Q: The target is a ricin B lectin domain-containing protein from Mycena.

Target sequence: MAEPIYENGPEGESPIFKGFTPLPPGTYTIWSQKYQGIVVDIAGAQPNGIIQGFSSNNTIAQKWTLTAQGEGEGEYVTWEAVPLKAYIYNRDNIWGGAIVGNFPVGSTWQVNMLSPTTATIGVKGSNLLWTLTSGSPGTPIVLQNANGDPNQVWTFTQAK

Starting binder sequence: MKKVDMSGMSKDEKIAFVATEYAKDLKKVFAKVDAGELTEEEKEQELKNLDEEYNKAFKKINQ

This is the structural model for those sequences.
Amino acid sequence: MAEPIYENGPEGESPIFKGFTPLPPGTYTIWSQKYQGIVVDIAGAQPNGIIQGFSSNNTIAQKWTLTAQGEGEGEYVTWEAVPLKAYIYNRDNIWGGAIVGNFPVGSTWQVNMLSPTTATIGVKGSNLLWTLTSGSPGTPIVLQNANGDPNQVWTFTQAK
Amino acid sequence: MKKVDMSGMSKDEKIAFVATEYAKDLKKVFAKVDAGELTEEEKEQELKNLDEEYNKAFKKINQ
């Protein structure tokens, strides 16, 4: 999980907190913070399916491989359901729309860790965040401006 | 997109409805692709048209 980052402070003072390390590369289940038992899922396990909240079922439609973009570890990543060849992608719906599976190109997502275990996920260079507006299984995940609500907050567990 | 009266819906409900309709229409485009019914150019044009329609809808809800 993410670790706190500290830098040396002025002599005689505590280190200065600078945020959290990025999530390491790996395969994850991505849980809604707001809706217990709801995870990021690709509808119908289809390579071009809509990305939705769904009841956790430990299938390949709910296992997302994180790859850092650029050199070194960073907060900019792709998410892929590898067996499905489906990257999470923002198909020209940058104005608060749905997100989908796509291959061979995925969108670069910004994962901003808020704590060791929680994050927002959004469009790079934008205020648009992954948002789940209901806990009903099959509810599309959509891009909305940051609103401070836990419906835009995600937690992560490693998946095999 | 199916036209329905959304006047009784909250903003969140409107967004979820429109996103669900987008998913249905997107599935239809890729069903034609899988059936070999579209050239690559036709596929890209249908996706572009679909995205334009739905971006207008999302923008209207979010304004």
């Amino acid at each position: 999980m993410a670790e706190p980052i500290y830098e040396n402070g002025p002599e005689g003072e505590s280190p200065i907190f600078k945020g959290f390390t990025p999530l390491p590369p790996g395969t994850y289940t991505i849980w809604s913070q707001k809706y217990q038992g709801i995870v990021v899922d690709i509808a119908g396990a289809q390579p071009n399916g809509i990305i939705q909240g769904f009841s956790s079922n430990n299938t390949i439609a709910q296992k997302w491989t994180l790859t850092a973009q650029g050199e070194g570890e960073g907060e900019y990543v792709t998410w892929e359901a590898v067996p499905l060849k489906a990257y999470i992608y923002n198909r020209d719906n940058i104005w608060g729309g749905a997100i989908v599976g796509n291959f061979p190109v995925g969108s670069t997502w910004q994962v901003n860790m808020l704590s060791p275990t929680t994050a927002t996920i959004g469009v790079k260079g934008s205020n648009l965040l992954w948002t789940l507006t209901s806990g009903s299984p099959g509810t599309p995940i959509v891009l909305q401006n940051a609103n401070g609500d836990p419906n835009q907050v995600w937690t992560f567990t490693q998946a095999k | 997109m199916k036209k329905v009266d959304m006047s009784g819906m909250s903003k969140d409900e409107k967004i979820a409805f429109v996103a669900t309709e987008y998913a249905k229409d997107l599935k239809k485009v890729f069903a034609k692709v899988d059936a070999g019914e579209l050239t690559e150019e036709e596929k890209e044009q249908e996706l572009k048209n679909l995205d334009e329609e739905y971006n207008k809808a999302f923008k209207k809800i979010n304004q």

All structures and binding outcomes here are predictions, with no affinity measurements behind them.

What does L26F+F30E+D51E do to the starting binder?

A: It is predicted to weaken binding greatly, and no reliable pose emerges. In the starting design, Leu26 and Phe30 of the first helix rest on the target's Val100 and Asn48, while Asp51 of the second forms a salt bridge with the target's Arg91. Added bulk, a charge replacing a ring, or a longer acid could each disturb that fit. The start remains the working design.

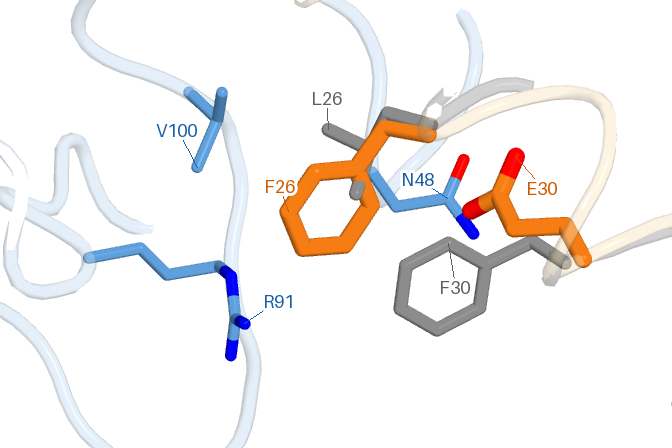
L26F and F30E are overlaid on the earlier pose near Asn48, Arg91 and Val100, with old side chains gray, new ones orange and target residues blue. Throughout, dashed lines are the polar contacts of just the one model drawn; the description keeps to bonds found in a majority of the models.

Q: How does D12M+T20R+L47T fare?

A: It scores below the working design. The binder's Met12 keeps the contact with target Thr133 and adds Gln144, Arg20 hydrogen-bonds to target Thr139 and lies against Pro140, and binder Asn62 gains target Trp95. However, the shorter Thr47 loses the target's Arg91, and binder Leu26 leaves target Val100. Those losses may outweigh the gains.

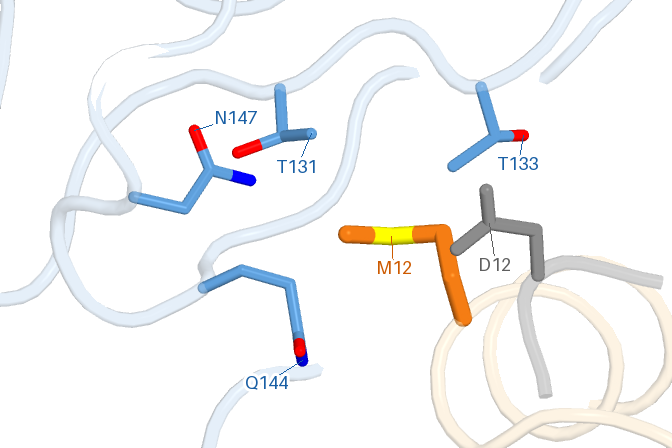
D12M is shown with the target's Thr131, Thr133, Gln144 and Asn147.

Q: And A23L+L47E+N55R?

A: This mutant is predicted to bind much more weakly, with no dependable placement. Binder residues Ala23, Leu47 and Asn55 originally meet the target's Ile50, Arg91 and Asn93, respectively. Leucine may crowd Ile50, or the new arginine may be repelled by Arg91, but the edits are not separated.

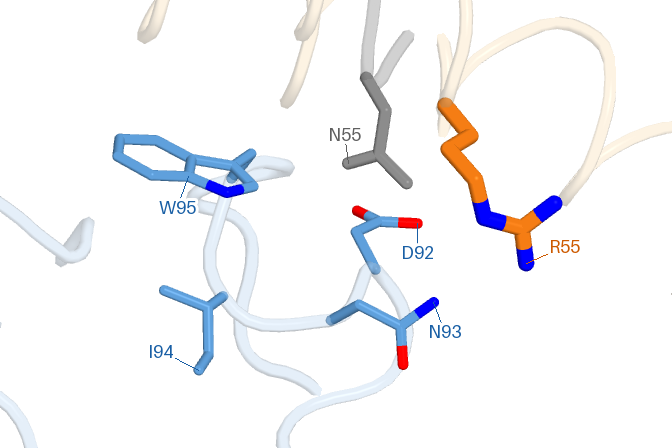
N55R is shown beside target residues Asp92, Asn93, Ile94 and Trp95.

Q: What about L26N+V29I+F58W+K59D?

A: It scores above the start and becomes the working design. Where binder Leu26 touched target Val100, Asn26 hydrogen-bonds to the target's Arg91 and Asn48 backbone. The binder's Trp58 keeps phenylalanine's contacts with target Gly96 and Gly97 and extends to Val142. Glycines leave backbone exposed, which suits a broad, flat ring. Position 29 has no lasting target contact before or after, and Asp59 gives up a faint one with target Trp95. Positions 26 and 58 are plausible contributors, though neither is tested alone.

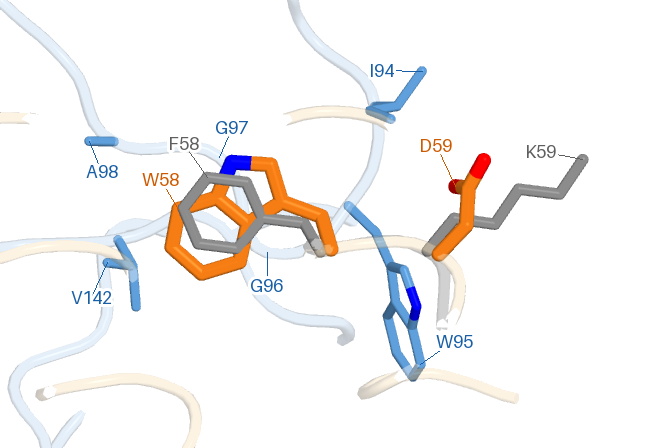
F58W and K59D are shown near target Ile94, Trp95, Gly96, Gly97, Ala98 and Val142.

Q: What happens with Y22F?

A: The edit is predicted to stabilize the complex and is carried forward. Binder Tyr22 lay against the target's Ile50 and Ala98 and hydrogen-bonded to Arg91. Phe22 gives up Ile50 and that bond, keeps Ala98 and gains Val100, while binder Asp51 picks up packing against Arg91. Without its hydroxyl, the ring seems better suited to this nonpolar patch.

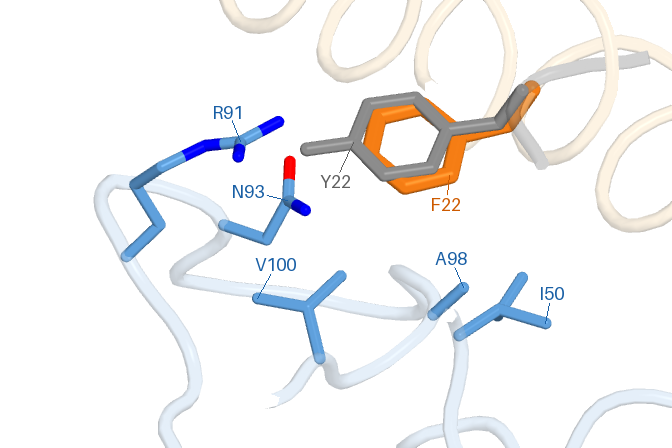
Y22F is shown among target Ile50, Arg91, Asn93, Ala98 and Val100.

Q: How does I15W+A16F+A19I+N55V compare?

A: It falls far below the working design, and its pose is uncertain. The binder's Ile15 sits on target Val142 and Gln144, Ala16 grazes Thr133, and Ala19 meets Pro140. Enlarging all three may overfill that face of the helix. Valine at binder position 55 also cannot make asparagine's side-chain hydrogen bond to the target's Asp92 backbone.

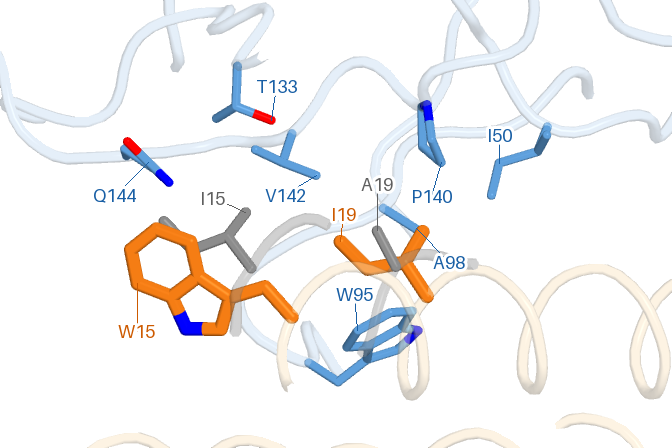
A19I and I15W are shown with target Ile50, Trp95, Ala98, Thr133, Pro140, Val142 and Gln144.

Q: What does L47Y do?

A: It is predicted to destabilize the complex severely, leaving no trustworthy pose. The binder's Leu47 only brushes the target's Arg91 in the working design, so that contact does not explain the size of the loss. Tyrosine may fit poorly here or disturb the binder's own helix packing.

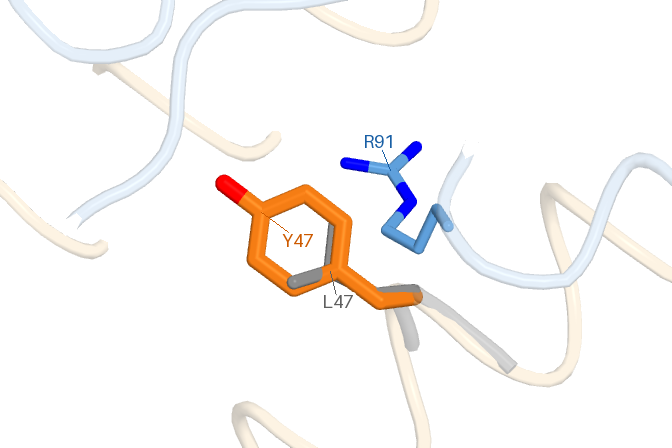
L47Y is overlaid on the earlier pose beside target Arg91.

Q: And F22L+L47W+L50Y?

A: Predicted binding is much weaker, and the binder finds no clear position. The edits remove the ring lying on the target's Ala98 and Val100, and put large aromatics where binder Leu47 and Leu50 just skim target Arg91. Both lost packing and crowding are possible.

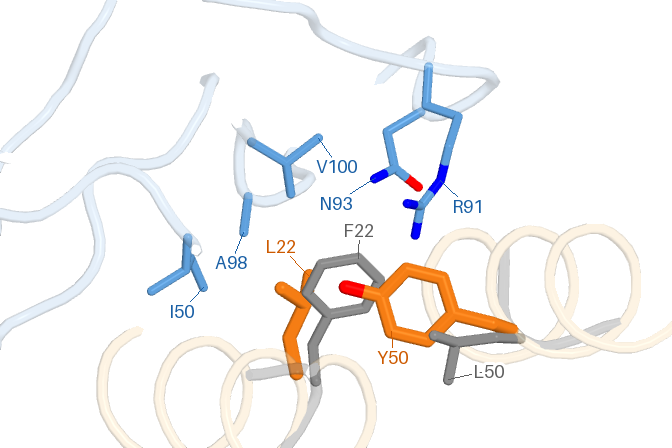
F22L and L50Y are overlaid on the earlier pose near target Ile50, Arg91, Asn93, Ala98 and Val100.

Q: What about F22L alone?

A: It scores far below the working design. Binder Leu22 still touches the target's Ala98 but no longer reaches Val100, and binder Asp51 loses its packing against target Arg91. Being hydrophobic is apparently not enough: the reach and flat shape of phenylalanine seem to matter.

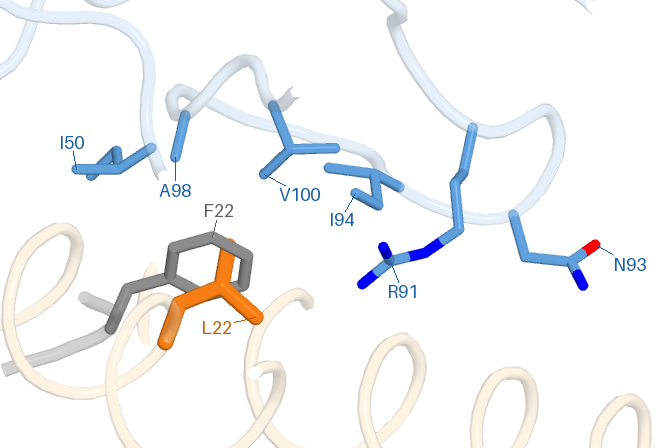
F22L is shown with target Ile50, Arg91, Asn93, Ile94, Ala98 and Val100.

Q: How does A16V+E37L+D59K turn out?

A: It is predicted to bind much more tightly and becomes the working design. The restored binder Lys59 lies against the target's Trp95, where Asp59 had no stable contact, and binder Trp58 renews its packing on target Val142. A long lysine chain suits a tryptophan face. Binder Val16 lightly touches target Thr139 as well as Thr133, while loop position 37 has no lasting target contact either way. Lys59 offers the clearest explanation, but the credit cannot be assigned to one edit.

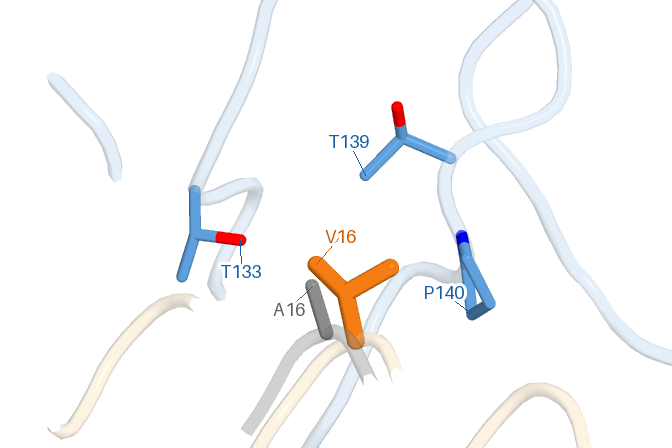
A16V is shown near the target's Thr133, Thr139 and Pro140.

Q: What is the result of K11T+D12Y+F22D+K59M?

A: The mutant is predicted to weaken binding sharply and has no reliable pose. Binder Asp22 would put a short, charged group against the target's nonpolar Ala98 and Val100, a likely cost. The other edits alter binder residues that touch target Thr133 (Asp12), Trp95 (Lys59) and, faintly, Gln144 (Lys11), so they may contribute.

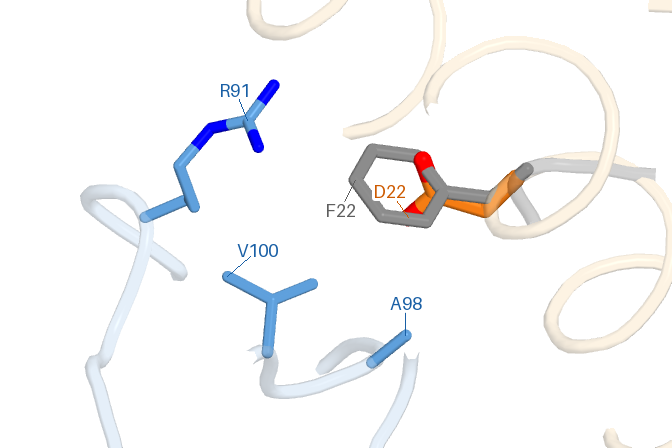
F22D is overlaid on the earlier pose near target Arg91, Ala98 and Val100.

Q: And I15T+F22Y+F30Y+W58I?

A: It scores far lower, with its placement unresolved. Isoleucine cannot match the binder's Trp58 in covering target Trp95, Gly96, Gly97 and Val142. Threonine shrinks binder Ile15, which spans target Thr133, Val142 and Gln144. The tyrosines restore the hydroxyl disfavored at binder position 22 and add another at position 30, beside target Asn48. Several supports probably suffer together.

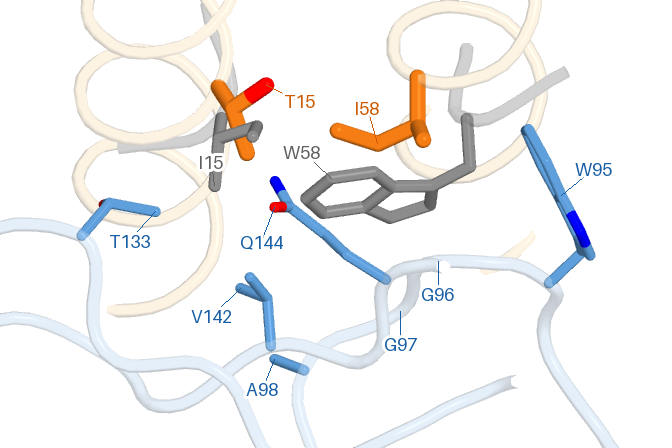
W58I and I15T are shown with target Trp95, Gly96, Gly97, Ala98, Thr133, Val142 and Gln144.

Q: What does F22L+L50Y+D51S give?

A: A large predicted destabilization, with no convincing pose. F22L was already costly alone in the previous working design. Here the binder also loses the charge that pairs Asp51 with the target's Arg91, and gains a bulky Tyr50 beside that arginine.

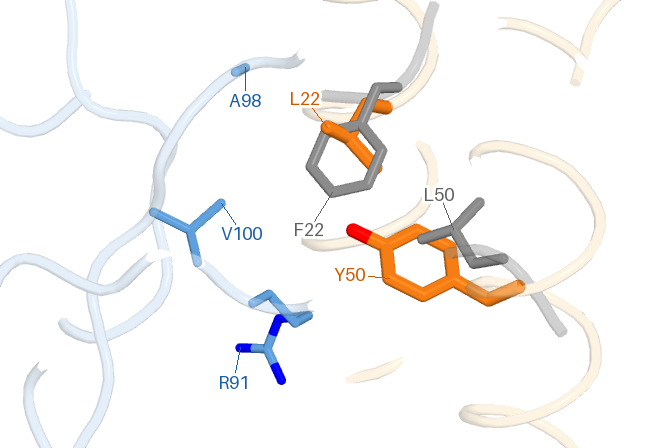
F22L and L50Y are shown near target Arg91, Ala98 and Val100.

Q: How about K11N+A19V+A23S+D51A?

A: This mutant lands far below the working design and cannot be placed reliably. Binder Ala51 cannot form the salt bridge to target Arg91. The binder's Ala19 and Ala23 fit against target Pro140 and Ile50, where a branched valine and a polar serine may sit less well. Binder Lys11 has only marginal contact to lose.

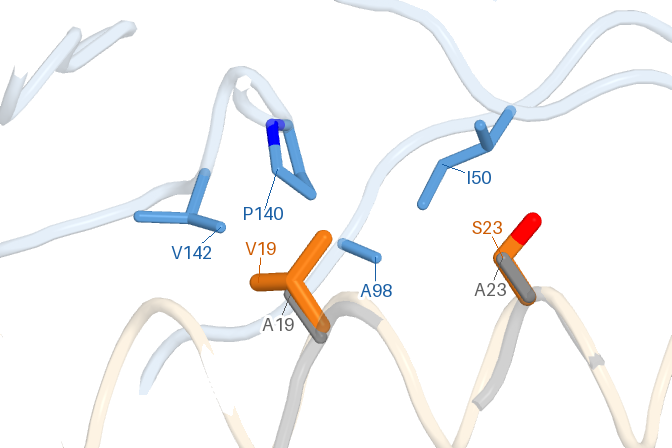
A19V and A23S are overlaid on the earlier pose near target Ile50, Ala98, Pro140 and Val142.

Q: And K11L+A19S+F30L+D51F?

A: It is predicted to bind far more weakly, without a settled pose. Binder Phe51 removes the charge facing target Arg91, Ser19 brings a hydroxyl to target Pro140, and Leu30 replaces the ring on target Asn48. Any of these could matter, as could the change at binder Lys11, near target Gln144.

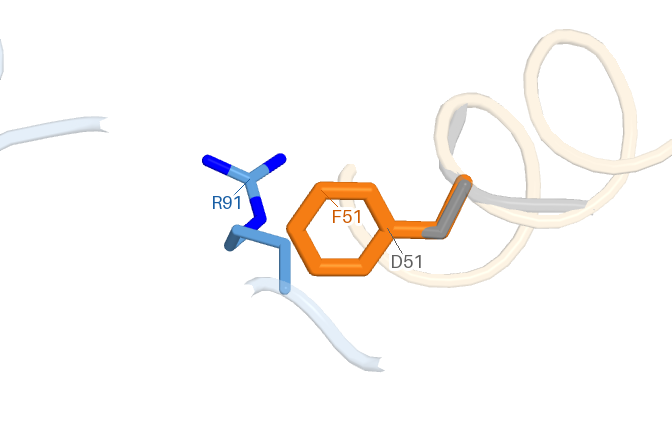
D51F is overlaid on the earlier pose beside target Arg91.

Q: What does N62H do?

A: It is predicted to destabilize the complex substantially. Near the end of the binder's second helix, Asn62 hydrogen-bonds to the target's Gln144 and Trp95 backbone. His62 rests against Trp95 but makes neither bond. The amide's geometry appears to be worth more than the ring's packing.

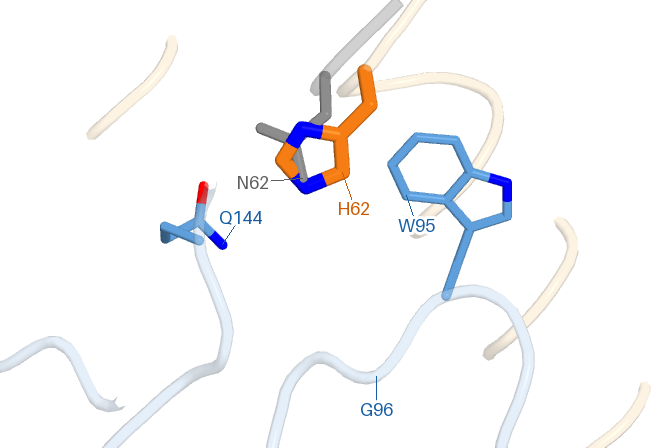
N62H is shown with target Trp95, Gly96 and Gln144.

Q: How does D51K fare?

A: Its score is far below the working design's, and no dependable pose remains. The binder's Asp51 both lies against the target's Arg91 and forms a salt bridge with it. Lysine turns that attraction into likely repulsion. Charge may not be the whole story, since the earlier mutant with glutamate here also fares badly, though it carries other edits.

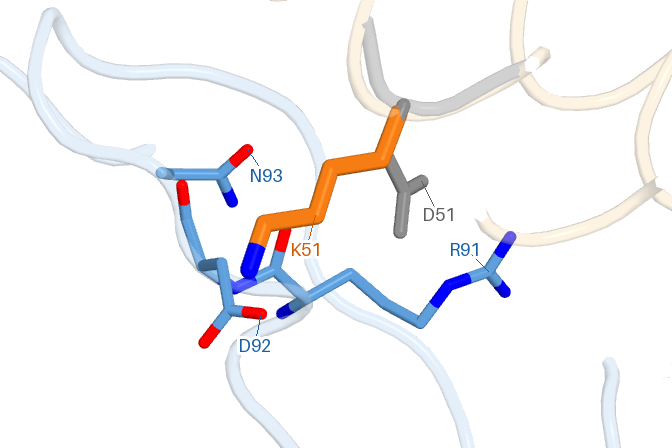
D51K is overlaid on the earlier pose near target Arg91, Asp92 and Asn93.

Q: And N62S?

A: It is predicted to weaken binding, though less than N62H does. Binder Ser62 only grazes the target's Trp95 and loses both hydrogen bonds. Serine is probably too short to bridge to the target's Gln144 and Trp95 backbone, so polarity alone does not seem to replace asparagine.

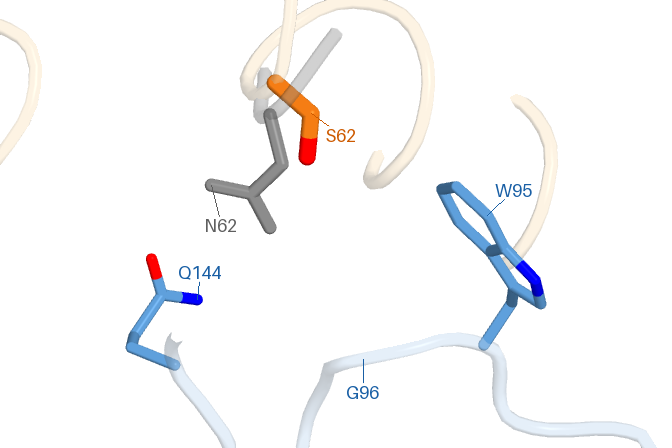
N62S is shown with target Trp95, Gly96 and Gln144.

Q: Which design is best overall?

A: The working design carrying A16V+Y22F+L26N+V29I+E37L+F58W. It scores far above the start, and its interface is predicted with confidence.

Final binder sequence: MKKVDMSGMSKDEKIVFVATEFAKDNKKIFAKVDAGLLTEEEKEQELKNLDEEYNKAWKKINQ

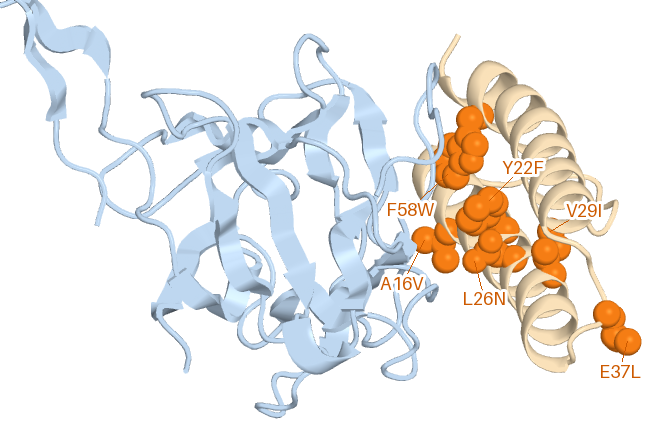
The final complex shows the target in pale blue and the binder in pale orange, with side chains that differ from the start as orange spheres.

Q: What does this target want from a binder?

A: Single edits give the firmest guidance. The predictions favor phenylalanine at binder position 22 over the target's Ala98 and Val100, aspartate at 51 paired with target Arg91, and asparagine at 62 bonding to the target's Gln144 and Trp95 backbone.

With less certainty, because the edits come in groups, they favor binder Asn26 bonding to target Asn48 and Arg91, a broad Trp58 across target Trp95, Gly96, Gly97 and Val142, and Lys59 along target Trp95. The binder's first helix completes the fit with Asp12 on target Thr133, hydrophobic Ile15 on Val142 and its neighbors, small alanines at 19 and 23 against Pro140 and Ile50, and Phe30 on Asn48.

The predictions disfavor leucine or tyrosine at binder position 22, tyrosine at 47, a positive charge at 51, and histidine or serine at 62. Enlarging the binder's Ala19 or Ala23 also looks risky, although that evidence comes only from combined edits.